Designing a minibinder against adenylate kinase

The target is adenylate kinase from Pseudomonadota: MRLILMGAPGSGKGTQAEKLMDEFNCRQISTGVLLRQAIESGSELGKKVQKIMSEGLLVSDDIVLDLIKNELSEIGESGFLLDGYPRNINQAKSLNDLLENIDKPLDYSILIDVPSEILIKRLSGRRTCSLSGKTLNIYFSSENEIDECLSKGGELLQREDDNEESITKRIEVYEEQTEPMVDFYRSTGLLHTIDGQGSVDDVYIRLKKLMEL

The starting binder is: MSLEREEIIFAIQHGDLFDIENDPDYRSPESILKALERKGFPELAEELRPYSTREEVIEAIKEIKKEYEEEIKKQ

A model of the two together, with the target as the first chain:
Amino acid sequence: MRLILMGAPGSGKGTQAEKLMDEFNCRQISTGVLLRQAIESGSELGKKVQKIMSEGLLVSDDIVLDLIKNELSEIGESGFLLDGYPRNINQAKSLNDLLENIDKPLDYSILIDVPSEILIKRLSGRRTCSLSGKTLNIYFSSENEIDECLSKGGELLQREDDNEESITKRIEVYEEQTEPMVDFYRSTGLLHTIDGQGSVDDVYIRLKKLMEL
Amino acid sequence: MSLEREEIIFAIQHGDLFDIENDPDYRSPESILKALERKGFPELAEELRPYSTREEVIEAIKEIKKEYEEEIKKQ
Repeated sequence: MRLILMGAPGSGKGTQAEKLMDEFNCRQISTGVLLRQAIESGSELGKKVQKIMSEGLLVSDDIVLDLIKNELSEIGESGFLLDGYPRNINQAKSLNDLLENIDKPLDYSILIDVPSEILIKRLSGRRTCSLSGKTLNIYFSSENEIDECLSKGGELLQREDDNEESITKRIEVYEEQTEPMVDFYRSTGLLHTIDGQGSVDDVYIRLKKLMEL
Repeated sequence: MSLEREEIIFAIQHGDLFDIENDPDYRSPESILKALERKGFPELAEELRPYSTREEVIEAIKEIKKEYEEEIKKQ
């Protein structure tokens, strides 16, 4: 099973990926892990990457794709979930060409779809209890959890950049970057969409049903 | 070689820190550190381990991002 997950800030994409990896024989291909492995191996590619990064320069898409290609040859016929790549249409097209060339096409490109108003509540409702340091959400935490902080004299602290304006901007930037990528997967018949609303477990059940797991 | 520095630069450039910061289900310092380790940033996770709240971890990440972005601009 070969897949990628897509989702806006606040969609819970990372947690869904973790649940899949924990339950199934689906290898996470993380570009950070591949980079670290290449550097630690001392390969010519790893030395090149380390030099680029030590100079504060961007590791090119071509280099990242080469790291992915090498890992895909190492895992053989095992299933995989890509993390951190692709993030834009150019990367998605390059990945598609690579996977087609090695006869390992994606089975699923999955969009976890959440209405913007819910994304905003998930992020802008975040609070930290001043006494316990516990993370809470004014829209989704239980009354008991909130009362546990307030009754002890705590305050519900909000980060400066968790305001609705900042969050709306983050969502807009994401949508501008990923909309062409989503359209690409739709045009190739690879796009699948699930409703990302509800609990982590509810979304995970929908995700497994989509993939017939 | 300093894998922490390489980890931080890559995580900034490729959006991994943005993804972690904006995941509503990473509610504890431990969940963030685990996510960093899974994404290939174990030395960054170790630097952040002394922090006791999610807010402290996120603030530390933002300061690290700011410091490296400023360093890059001075080149």

All structures and outcomes here come from computation, and none has been measured by experiment.

Trial 1. How does a binder with aspartate in place of His14, glutamate in place of Asp19, histidine in place of Tyr26 and aspartate in place of Ile72 fare against the starting design?

Result: It is predicted to fare far worse, so the starting design remains the current lead. Originally, His14 hydrogen-bonds to the backbone of target Val59, Asp19 pairs with target Arg87, and Tyr26 hydrogen-bonds to target Glu18. The variant cannot be placed reliably, so which contacts survive is unknown.

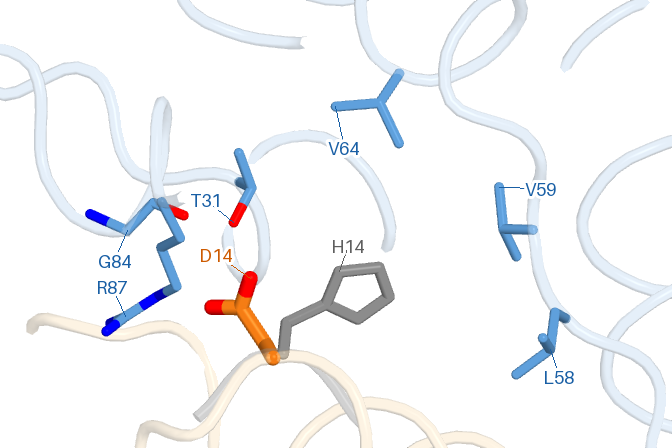
Aspartate (new side chain, orange) in place of His14 (old side chain, gray), with target residues including Val59 and Arg87 in blue. These views use one predicted model apiece and draw its polar contacts as dashes; the text counts only contacts that most of the models share.

Trial 2. Could proline in place of the binder's Gly40 and glutamine in place of Glu59 boost binding?

Result: No, predicted binding falls sharply, and both edits are dropped. Gly40 lies in a loop grazing target Gly32 and Val33, while Glu59 forms a salt bridge with target Arg159. No dependable pose emerges; a stiffened loop or the lost charge could be responsible.

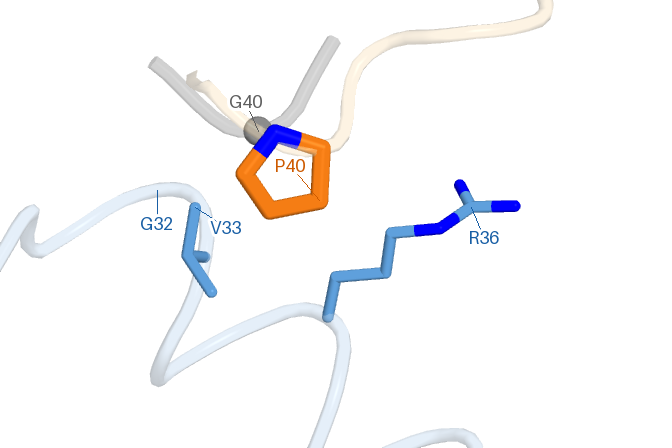
Proline in place of Gly40, overlaid on the earlier design's pose, near target Gly32, Val33 and Arg36.

Trial 3. Can serine in place of the binder's Arg27 and tyrosine in place of Gln75 be regarded as beneficial?

Result: No, they are predicted to be detrimental and are not kept. Ser27 retains the backbone hydrogen bond to target Thr135, and Tyr75 settles against target Glu55 and Gly56. Losses elsewhere may outweigh this: binder Pro24 leaves target Arg122, and binder Glu55 loses its hydrogen bond to target Thr128.

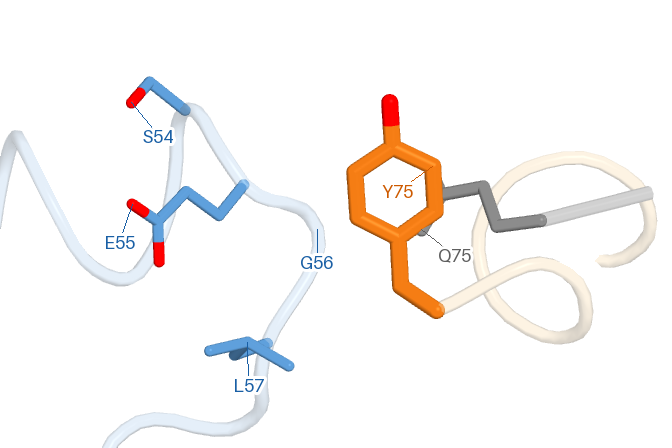
Tyrosine in place of Gln75, with the old binder overlaid on the new pose, near target Glu55 and Gly56.

Trial 4. Judge the binder with tyrosine in place of Phe10 and aspartate in place of Asn22: does binding drop?

Result: Yes, predicted binding drops, and the current lead stays. Phe10 nestles among target Thr31, Gly32, Leu35, Met53 and Val59, while Asn22 hydrogen-bonds to target Arg170. An added hydroxyl may suit Phe10's largely nonpolar pocket poorly, but the new pose is uncertain.

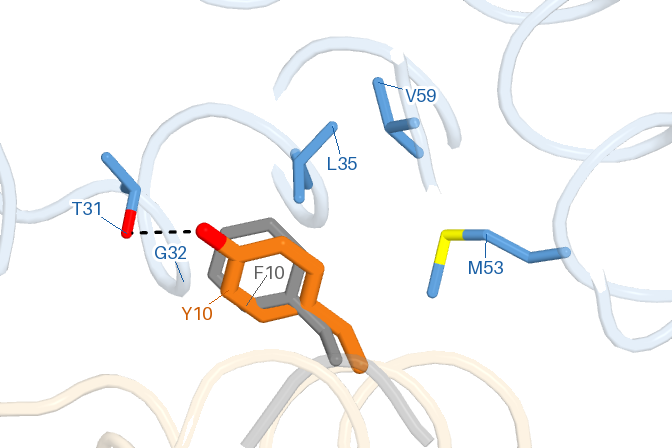
Tyrosine in place of Phe10, among target Leu35, Met53 and Val59.

Trial 5. Do isoleucine in place of the binder's Glu6, phenylalanine in place of Gln13, lysine in place of Gly40 and phenylalanine in place of Glu59 improve binding?

Result: No, they make predicted binding far worse, and the variant is discarded. The edits remove side chains that hydrogen-bond to target Gln50 and Leu57 and pair with target Arg159, while adding bulk at Gly40. Without a trustworthy pose, no single cause can be identified.

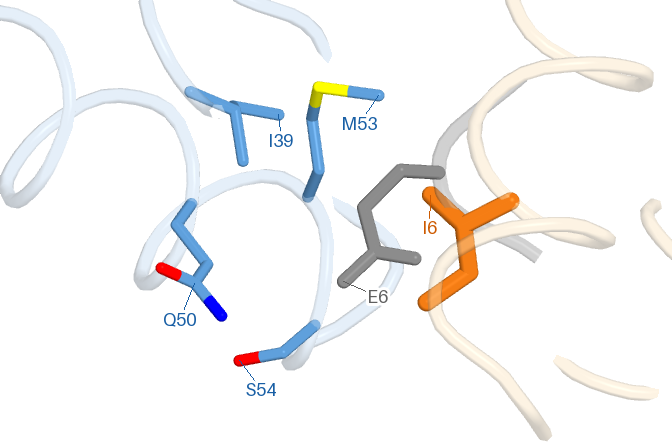
Isoleucine in place of Glu6, near target Ile39, Gln50 and Met53.

Trial 6. Is a binder with tyrosine in place of Asp16 and aspartate in place of Asn22 worse than the current lead?

Result: No, it is predicted to bind better and becomes the current lead. Asp16 pairs with target Arg87 but sits near the negative target Asp83. Tyr16 gives up that salt bridge, removes the like-charge pairing, and hydrogen-bonds to target Ser30, Thr31 and the Asp83 backbone. Binder Asp22 keeps its backbone bond to target Gly10 and turns the hydrogen bond with target Arg170 into a salt bridge. Either edit could help, and Asp22's presence here suggests Tyr10 is the liability in trial 4.

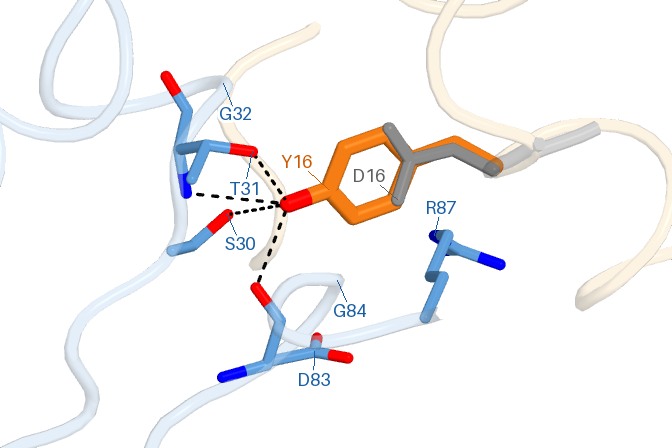
Tyrosine in place of Asp16, near target Ser30, Thr31, Asp83 and Arg87.

Trial 7. How does a binder with tyrosine in place of Phe10, leucine in place of Asp22, isoleucine in place of Lys39 and arginine in place of Glu59 fare?

Result: It fares far worse in the predictions and is set aside. Besides altering Phe10, it removes the charges that pair with target Arg170 and Asp83 and reverses the one facing target Arg159. These are plausible causes, though its placement is unresolved.

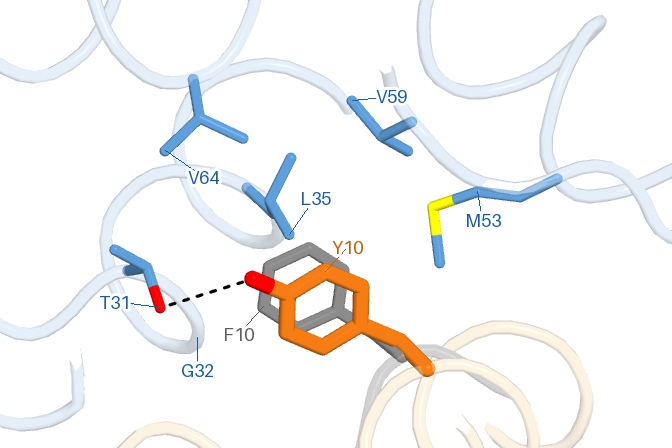
Tyrosine in place of Phe10, near target Leu35, Met53, Val59 and Val64.

Trial 8. Could glutamate in place of the binder's Arg5 and valine in place of Asp25 boost binding?

Result: No, binding is expected to weaken greatly, and neither is kept. Arg5 donates a hydrogen bond to the backbone of target Met53, which glutamate's side chain cannot do. Asp25 rests against target Thr15 and Val200. The variant's own contacts cannot be established.

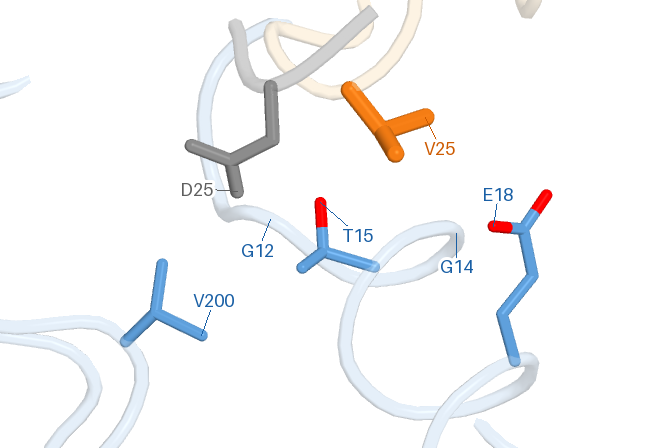
Valine in place of Asp25, near target Thr15 and Val200.

Trial 9. Can glutamine in place of the binder's His14 and lysine in place of Arg27 be regarded as beneficial?

Result: No, the computed effect is detrimental, so the current lead stands. Both positions keep their backbone hydrogen bonds, to target Arg87 and Thr135 respectively. Lys27 lacks arginine's additional bond to the Thr135 backbone, and binder Glu21 approaches the like-charged target Asp161, but binder Lys34 gains a salt bridge with target Asp22. These mixed changes offer no clear explanation.

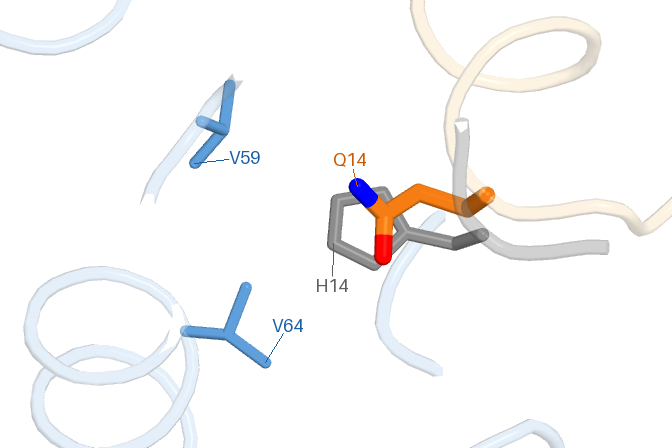
Glutamine in place of His14, near target Val59 and Val64.

Trial 10. Judge the binder with tyrosine in place of Arg5, tyrosine in place of Lys39, threonine in place of Gly40 and glutamine in place of Phe41: does binding drop?

Result: Yes, predicted binding drops steeply, and the edits are abandoned. Lys39 pairs with target Asp83 and bonds through its backbone to target Ser30 and Val33, while Phe41 covers target Gly32. Rebuilding this close-fitting stretch may explain why no convincing pose appears.

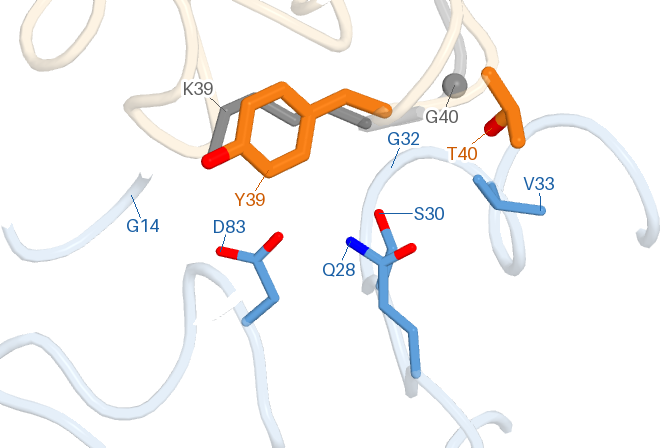
Tyrosine in place of Lys39 and threonine in place of Gly40, near target Ser30, Val33 and Asp83.

Trial 11. Do glutamate in place of the binder's Arg5 and valine in place of Phe10 improve binding?

Result: No, modelled binding is far worse, and the current lead is unchanged. Valine probably underfills Phe10's pocket, but the pose is unreliable. Glu5 also features in the loss in trial 8, so valine cannot be singled out.

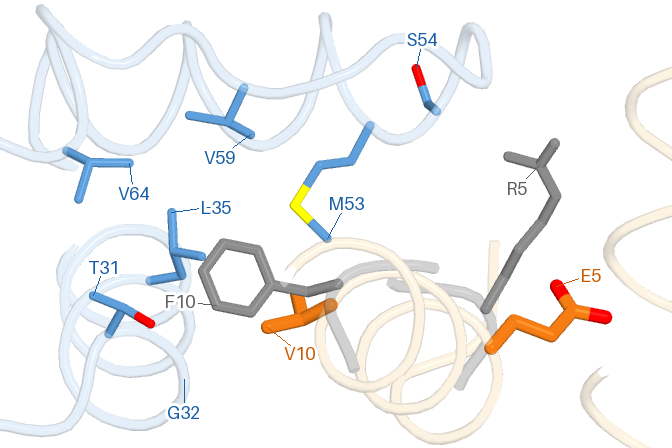
Valine in place of Phe10 and glutamate in place of Arg5, near target Leu35, Met53 and Ser54.

Trial 12. Is a binder with isoleucine in place of Glu6 and arginine in place of Lys34 worse than the current lead?

Result: No, predicted binding is better, and both edits carry forward. Where Glu6 now leans only on target Met53, Ile6 also reaches target Ile39 and Gln50. Neither residue at binder position 34 touches the target consistently here. A better nonpolar fit at position 6 is therefore the likelier explanation, though it is not tested alone.

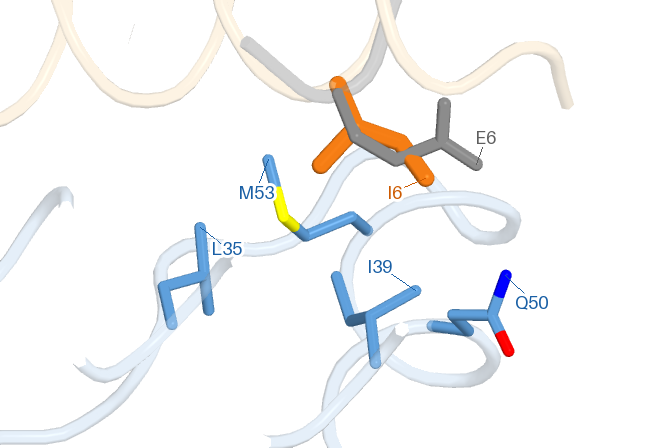
Isoleucine in place of Glu6, near target Leu35, Ile39, Gln50 and Met53.

Trial 13. How does a binder with phenylalanine in place of Leu3 and glutamine in place of Lys39 fare?

Result: It is predicted to fare far worse and is discarded. Phe3 stays against target Glu40 and trades target Arg36 for Ile39. Gln39 preserves the backbone hydrogen bonds but loses the salt bridge to target Asp83. This suggests the positive charge matters, although Phe3 and lost contacts with target Arg126 and Thr135 may contribute.

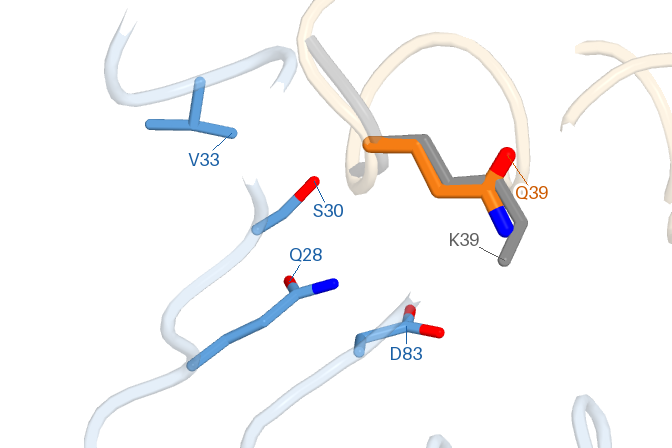
Glutamine in place of Lys39, near target Ser30, Val33 and Asp83.

Trial 14. Could glutamate in place of the binder's Pro24 and serine in place of Arg27 boost binding?

Result: No, predicted binding is greatly reduced, and both are dropped. Pro24 fits against target Gly10, Gly12 and Arg122, whereas Glu24 only skims that surface. Ser27 loses the hold on target Thr135, and binder Asp23 loses its bonds to target Thr15. The whole loop seems to loosen, perhaps for want of proline's rigidity.

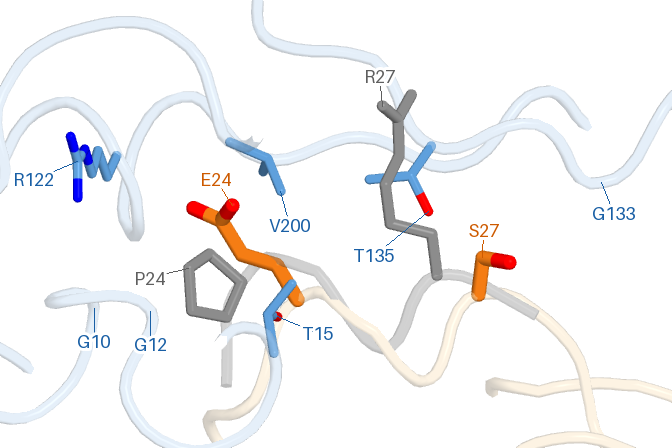
Glutamate in place of Pro24 and serine in place of Arg27, near target Gly10, Arg122 and Thr135.

Trial 15. Can glutamate in place of the binder's Ile6, leucine in place of Gln13, glutamate in place of Tyr16 and asparagine in place of Arg38 be regarded as beneficial?

Result: No, they are modelled as detrimental and are not adopted. Glu6 loses contact with target Ile39 and Gln50. Glu16 pairs with target Arg87 but forfeits most of tyrosine's hydrogen bonds, and Asn38 gives up the salt bridge to target Asp22. Leu13's added contact with target Leu57 apparently cannot compensate.

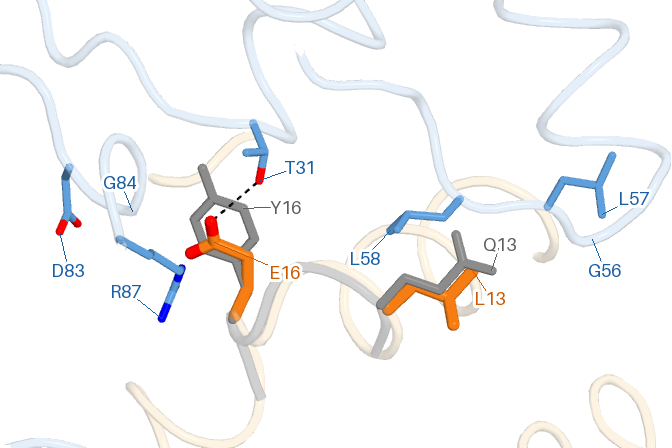
Glutamate in place of Tyr16 and leucine in place of Gln13, near target Thr31, Leu57, Leu58 and Arg87.

Trial 16. Judge the binder with methionine in place of Leu3, arginine in place of Ile9, glutamine in place of Phe18 and lysine in place of Arg27: does binding drop?

Result: No, predicted binding climbs, making this the current lead. Met3 keeps target Arg36 and trades target Glu40 for the nonpolar Ile39. Arg9 replaces packing against target Met53 with a hydrogen bond to its backbone. Gln18 rests on target Arg170, whereas Phe18 has no consistent partner in the preceding lead. Lys27 loses a hydrogen bond to target Thr135, so it may simply be tolerated. Credit belongs to the set.

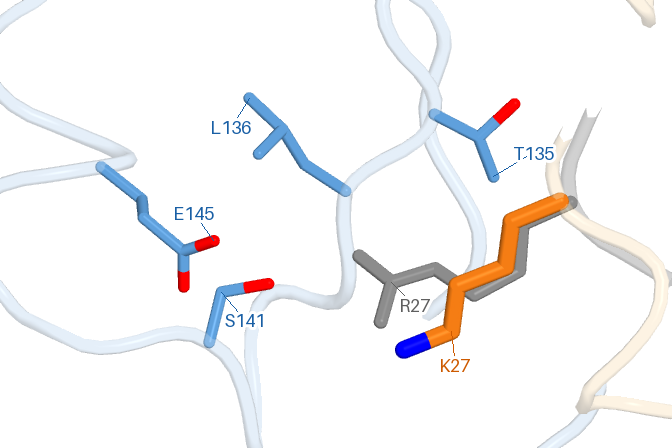
Lysine in place of Arg27, near target Thr135, Leu136, Ser141 and Glu145.

Trial 17. Do methionine in place of the binder's Ile6 and serine in place of Lys62 improve binding?

Result: No, the predicted effect is roughly neutral, and the current lead stays. Met6 retains target Ile39 and Met53 and adds Gln50. Ser62 loses a salt bridge with target Asp161 but also removes a positive charge beside target Arg159, effects that may cancel.

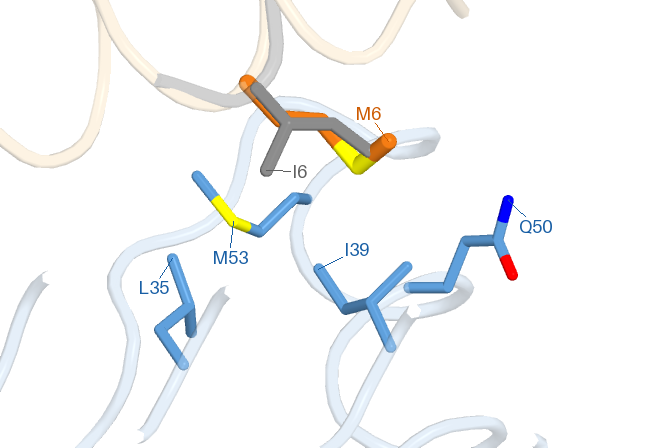
Methionine in place of Ile6, near target Ile39, Gln50 and Met53.

The best design comes from trial 16 and is predicted to bind far better than the start, with a confidently modelled interface. It carries the new residues Met3, Ile6, Arg9, Tyr16, Gln18, Asp22, Lys27 and Arg34.

Its sequence is: MSMERIEIRFAIQHGYLQDIEDDPDYKSPESILRALERKGFPELAEELRPYSTREEVIEAIKEIKKEYEEEIKKQ

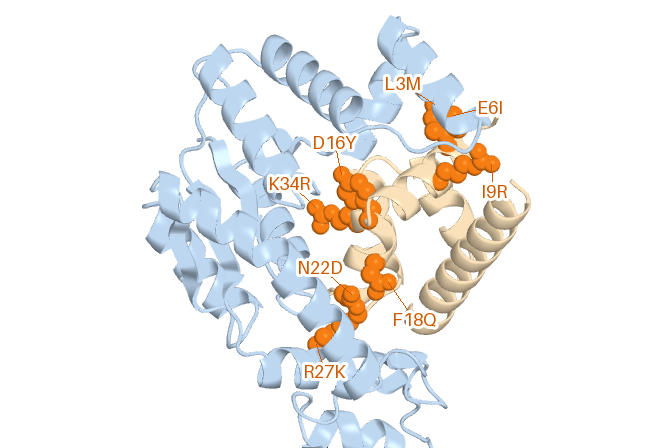
The final complex, with the target pale blue, the binder pale orange and side chains that differ from the start as orange spheres.

What does this target want from a binder? Since the edits come in groups, each preference is an inference. The predictions favor nonpolar side chains on the first helix: phenylalanine at position 10 against target Leu35, Met53 and Val59, and isoleucine or methionine at 6 against target Ile39. They favor a neutral, hydrogen-bonding tyrosine at 16 beside target Ser30 and Thr31, and proline at 24 against target Gly10 and Gly12.

They also favor complementary charges: acids at binder positions 22 and 59 facing target Arg170 and Arg159, lysine at 39 facing target Asp83, and arginine at 38 facing target Asp22. They argue against shrinking binder Phe10 or adding a hydroxyl to it, placing an acid at 16, replacing Arg5 or Gly40, shortening position 27 to serine, and removing the charge of Lys39.